# A minibinder at the sheet edge of a Bartonella acetyltransferase

The surface covered by the binder had two parts: an exposed β-strand edge and, beside it, a largely hydrophobic patch. It belonged to an acetyltransferase from Bartonella, and the binder was a miniprotein of 65 residues.

Target sequence: MENPILINSNEILLVAYDKDQHIAESGPLDASQVLKIIDEADDAIQIFRINPSENNCEDISEEIAEAYVKENIEHLHEDSKVHDFVRESVAYHDLLSDLADEKYNDEMFGTYEQQHRLRPCDVL

Starting binder: SYFFLELNFKGKTFFIEFDMDKIINVDKDFKKALKKAAEKLKGVSESEFKEALKIIKIIYKILKN

Every structure and binding outcome here came from a computer prediction, and none from a laboratory measurement.

The binder's first strand paired with the target edge through backbone hydrogen bonds to target D20, H22, A24 and S26. Its second helix laid four isoleucines over target I12, L14, F48, I50, P52 and C57. Each mutant carried swaps in the binder and was compared with the template, the best design so far, beginning with the starting sequence.

## The paired strands

The first mutant combined F4→D, N8→L and I55→V, and predicted affinity decreased. The backbone pairing survived, but leucine could not make the asparagine's hydrogen bond to target E25, and the shorter valine no longer reached target P52. The new aspartate also put a negative charge near an acidic edge. Any of these could have contributed.

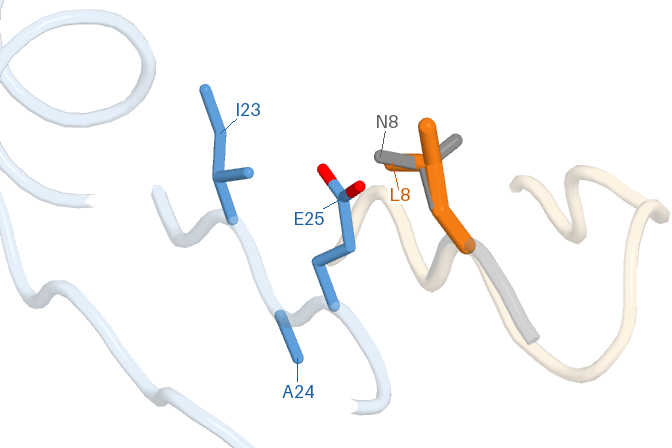
N8→L beside target I23, A24 and E25, with the old side chain in gray, the new one in orange and target residues in blue. In every panel, a dashed line is a polar contact in that particular model; the description keeps to bonds found in a majority of the models.

N8→Y, made alone, had a negative predicted effect. The tyrosine lay against target I23 and E25 and hydrogen-bonded to target E40, but the bond to target E25 and the backbone pairing with target S26 disappeared. The new contacts apparently did not repay those losses.

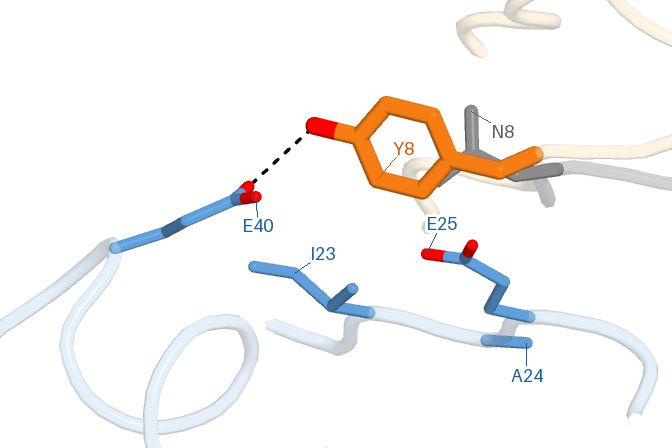
N8→Y with target I23, A24, E25 and E40.

With F3→Q, predicted affinity increased sharply. Phenylalanine had touched only target H22, whereas glutamine touched target D20 as well, and binder F4 gained a contact with target Q21. A flexible, polar side chain probably suited this polar end of the edge better than an aromatic ring. This mutant became the template.

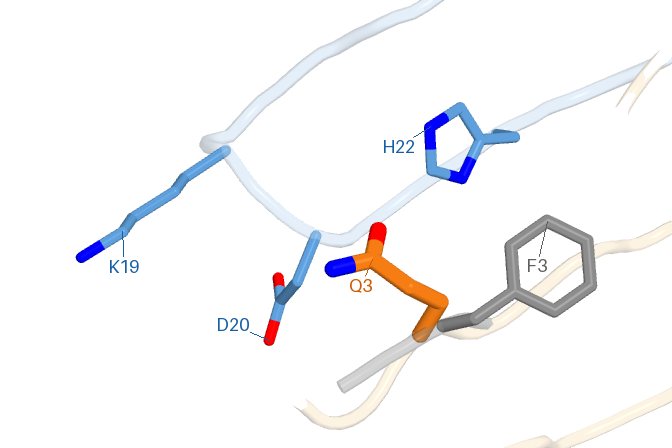
F3→Q with target K19, D20 and H22.

## Around target H22

Combining F4→Y, F9→I and L63→Q decreased predicted affinity. Binder Q63, on the second helix, added a hydrogen bond to target H22, but binder Q3 lost touch with that histidine. At the strand's far end, isoleucine failed to reach target I12 as phenylalanine had, a plausible cost that was not tested separately.

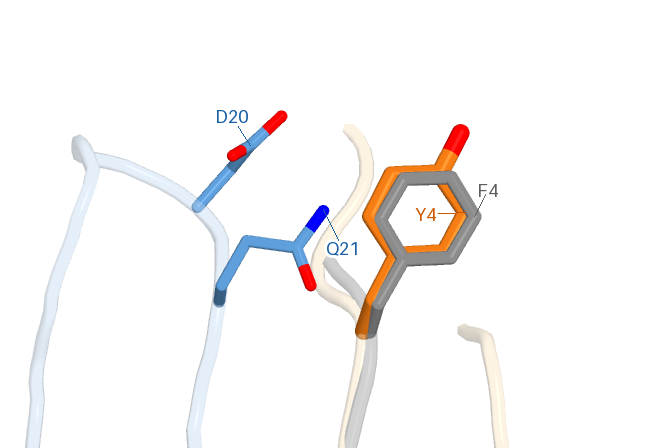
F4→Y with target D20 and Q21.

For F4→L, L5→Y and L63→K together, the predicted effect was strongly negative. The lysine formed a salt bridge with target D20 and a hydrogen bond to the backbone of target K19, but the binder shifted, and position 4 lost its backbone bonds to target D20 and H22. A salt bridge seemed a poor exchange for strand pairing.

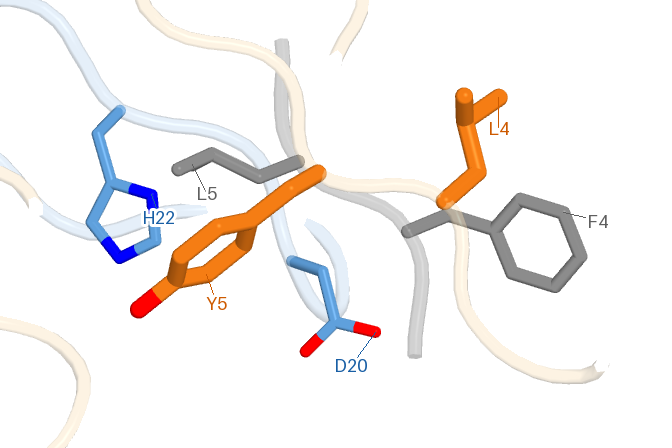
F4→L and L5→Y near target D20 and H22, with the old binder superimposed on the new pose.

The next mutant carried L5→P, N8→F and I59→S, and predicted affinity decreased steeply. The binder could not be placed reliably, so contacts offered no explanation. On general grounds, proline could have distorted the strand, and serine could have weakened the hydrophobic cover that binder I59 had given target L14 and I50.

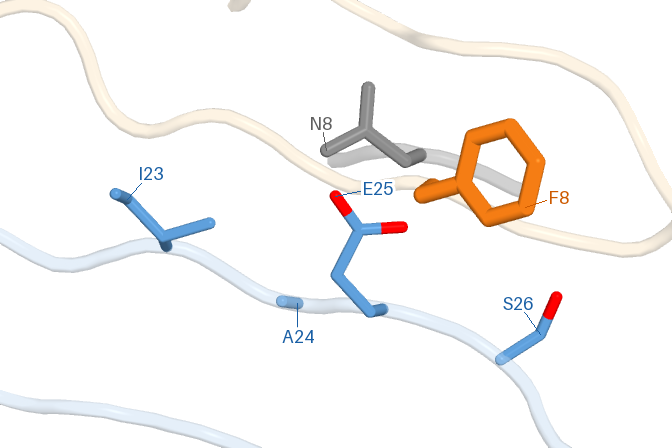
N8→F with target I23, A24, E25 and S26.

L5→S by itself brought a large decrease in predicted affinity. Serine still touched target H22 and even hydrogen-bonded to it, but binder Q3 lost its packing against that histidine, as did binder F4 against target D20 and Q21. Leucine's nonpolar bulk may have kept this whole stretch seated.

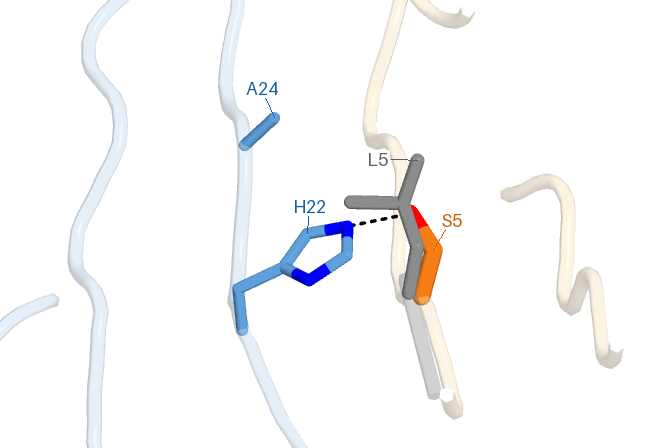
L5→S with target H22 and A24.

Q3→W, F4→N and F9→H had a strongly negative predicted effect. Tryptophan hydrogen-bonded to target H22 and the new histidine to target S26, yet position 4 stopped packing against target D20 and Q21, and position 9 left target I12. The helix also lost contacts with target I50 and P52. The damage was widespread and could not be assigned to one swap.

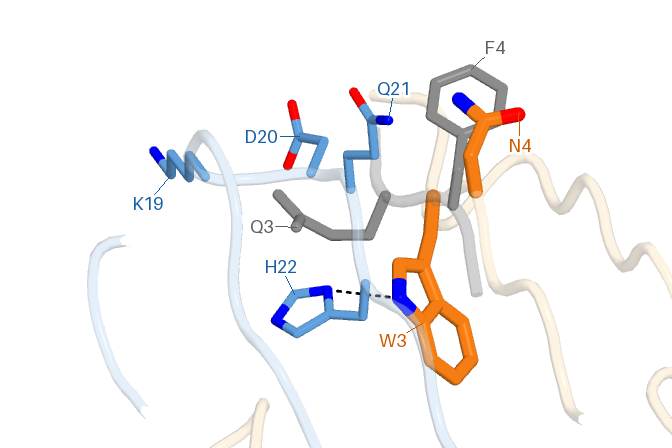
F4→N and Q3→W with target K19, D20, Q21 and H22.

## The borders of the interface

K10→A, in the loop after the strand, left predicted affinity essentially unchanged. Both side chains only grazed target S26, suggesting that the lysine contributed little. The template kept K10.

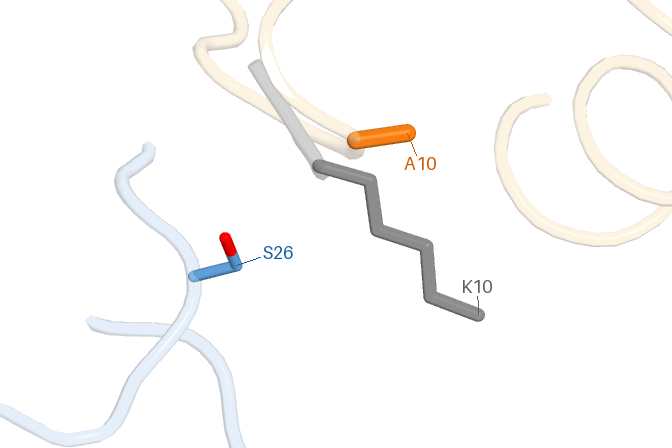
K10→A with target S26.

When E6→Q, F9→Y and K61→R were made together, the predicted effect was positive. Glutamine preserved the backbone pairing while removing a negative charge that had sat near target E40 in the starting design. Tyrosine touched target S26 as well as I12. Arginine hydrogen-bonded to both the side chain and backbone of target N55, which lysine had hardly reached, and binder Q3 gained hydrogen bonds to target D20 and H22. No swap could be credited alone, and all three passed into the new template.

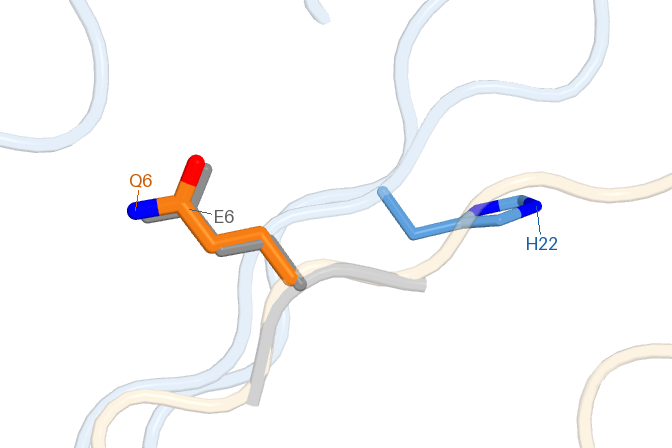
E6→Q with target H22.

On this template, F4→Y alone had a neutral predicted effect. Tyrosine added a contact with target Q21 and kept the backbone bonds to target D20 and H22, so either ring appeared acceptable.

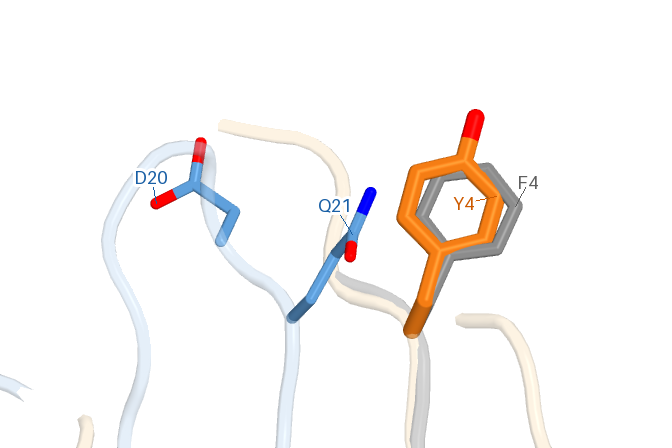
F4→Y beside target D20 and Q21.

## The helix face and the neighbouring strand

After I59→V, predicted affinity stayed about level. Valine kept the contact with target L14 and gave up the one with target I50, which seemed dispensable at this position. The template retained isoleucine.

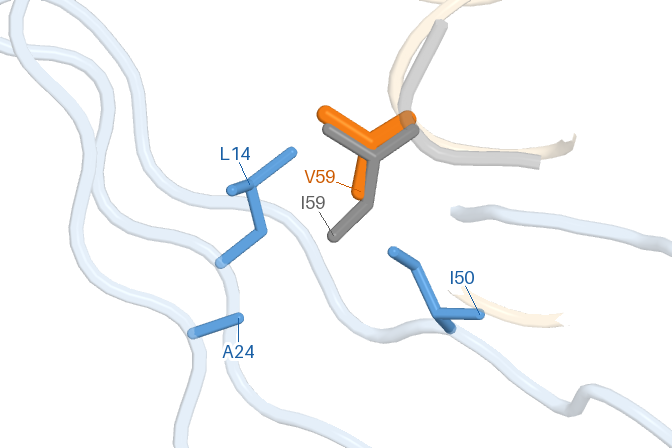
I59→V with target L14, A24 and I50.

Predicted affinity decreased greatly with Q3→N, K54→L and L63→A. Asparagine, one carbon shorter than glutamine, lost the hydrogen bonds to target D20 and H22. Leucine still lay against target P52 but could not bond to its backbone, and alanine scarcely reached target H22. Each swap removed something, leaving their shares unresolved.

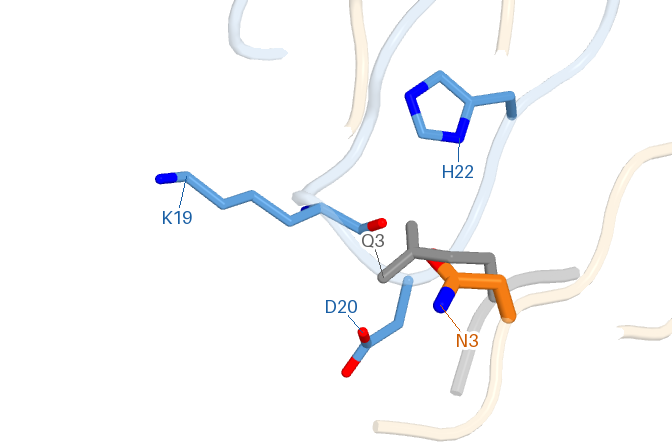
Q3→N with target K19, D20 and H22.

The mutant with Q3→L, F4→Y and E39→K showed a negative predicted effect. Leucine touched target H22 but could not replace glutamine's hydrogen bonds. That was the likeliest cause, since F4→Y had been neutral alone and position 39, on the binder's first helix, made no lasting target contact with either charge.

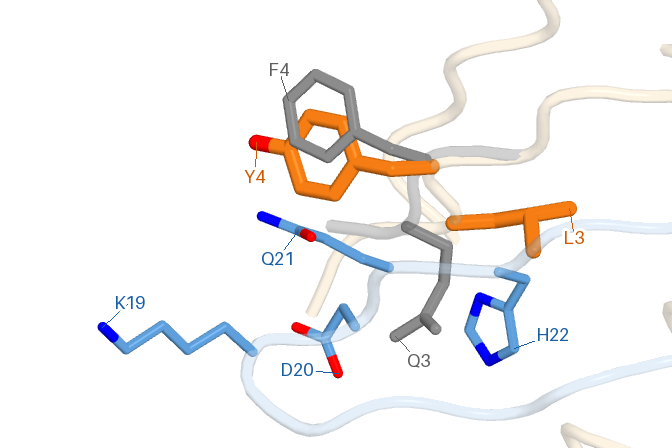
F4→Y and Q3→L with target K19, D20, Q21 and H22.

F4→Y, Y9→F and K50→E made no appreciable difference to predicted affinity. Position 4 stayed paired, and binder position 50 had no stable contact before or after. Phenylalanine covered target I12 and S26 as tyrosine had, suggesting that the ring mattered more than its hydroxyl. The template stayed as it was.

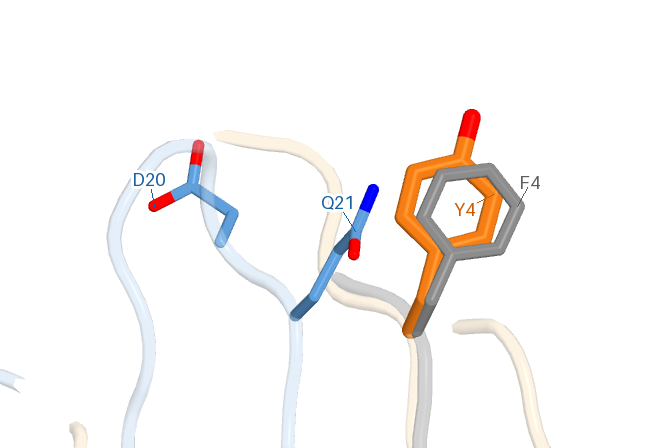
F4→Y next to target D20 and Q21.

With Q3→K, Q6→N and I62→N, predicted affinity decreased. Lysine traded glutamine's hydrogen bonds for a salt bridge with target D20, and position 6 remained paired. Binder N62 kept target F48 and C57 but lost target L14 and I50, and placing a polar amide on that oily surface may have been costly.

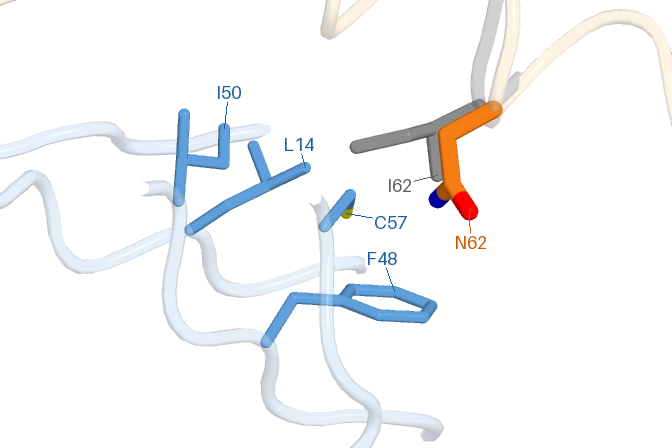
I62→N with target L14, F48, I50 and C57.

The single swap I62→V was neutral in its predicted effect and was not kept. Valine also touched only target F48 and C57. Losing target L14 and I50 was therefore tolerable here, hinting that the previous mutant had suffered from polarity or from its other swaps.

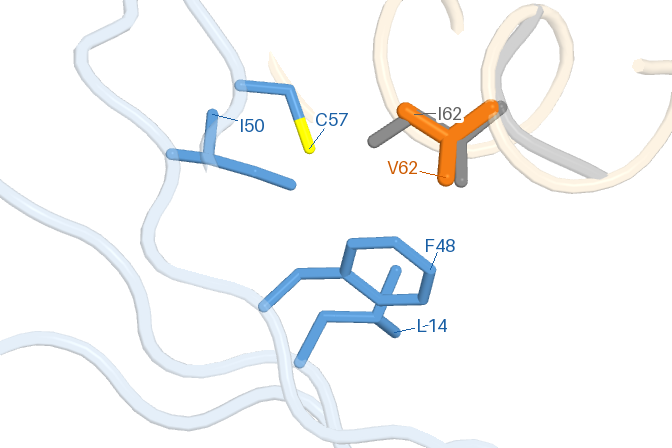
I62→V with target L14, F48, I50 and C57.

Q3→F, I56→T and I62→K together decreased predicted affinity. Restoring phenylalanine removed the hydrogen bonds to target D20 and H22 and undid an earlier gain. Lysine bonded to the backbone of target C57, but lost target L14 and I50 and brought charge to the hydrophobic patch. Binder position 56 had no persistent contact either way.

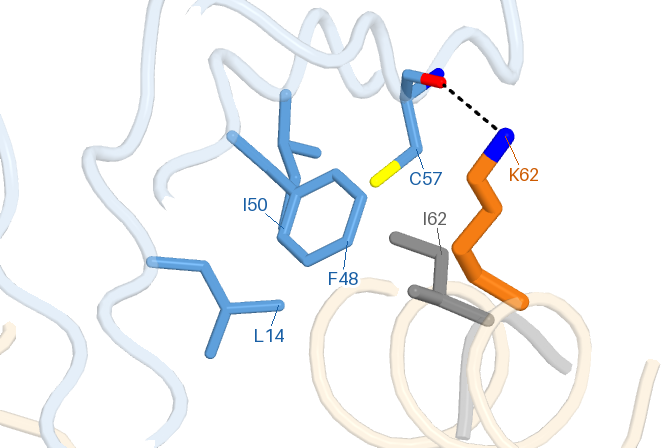
I62→K with target L14, F48, I50 and C57.

Q6→W left predicted affinity much as it was, and the template stood. Both residues held target H22 and A24 through the backbone, which probably explained the tolerance for so large a side chain.

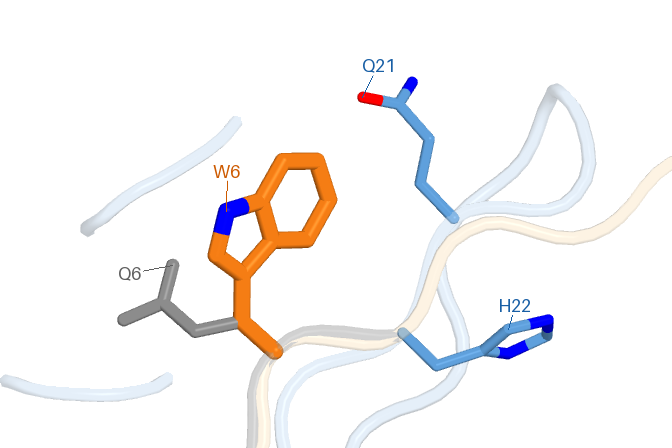
Q6→W with target Q21 and H22.

## The whole interface

The best design carried F3→Q, E6→Q, F9→Y and K61→R. Its predicted affinity was far above that of the start, and its interface was modelled with confidence.

Final binder: SYQFLQLNYKGKTFFIEFDMDKIINVDKDFKKALKKAAEKLKGVSESEFKEALKIIKIIYRILKN

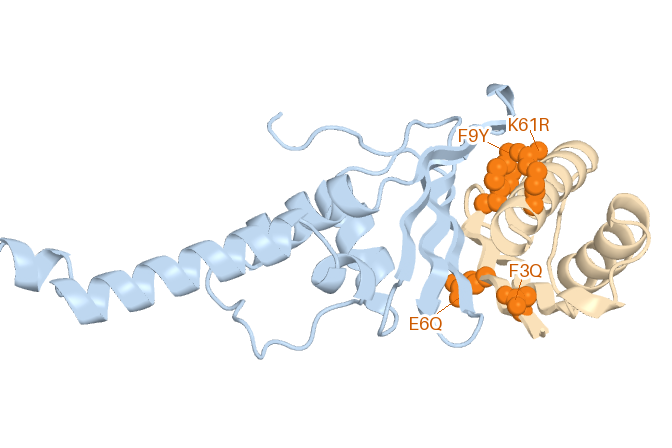
The final complex, with the target in pale blue, the binder in pale orange and side chains that differ from the start as orange spheres.

The predictions favored a binder strand paired along the whole target edge from D20 to S26. On that strand they preferred glutamine at position 3, facing target D20 and H22, leucine at 5 against target H22, and asparagine at 8, bonded to target E25. Phenylalanine or tyrosine served at 4 and 9, and uncharged glutamine or tryptophan at 6.

On the binder helix, they favored nonpolar side chains at 55, 58, 59 and 62 over the hydrophobic patch, with valine tolerated at 59 or 62. Support for lysine at 54, arginine at 61 and leucine at 63, facing target P52, N55 and H22 respectively, came only from combined swaps.

The clearest things to avoid were phenylalanine at 3, serine at 5 and tyrosine at 8, and, less certainly, proline in the strand or a polar residue at 62. An extra hydrogen bond or salt bridge was seldom predicted to help when it came at the expense of strand pairing or hydrophobic packing.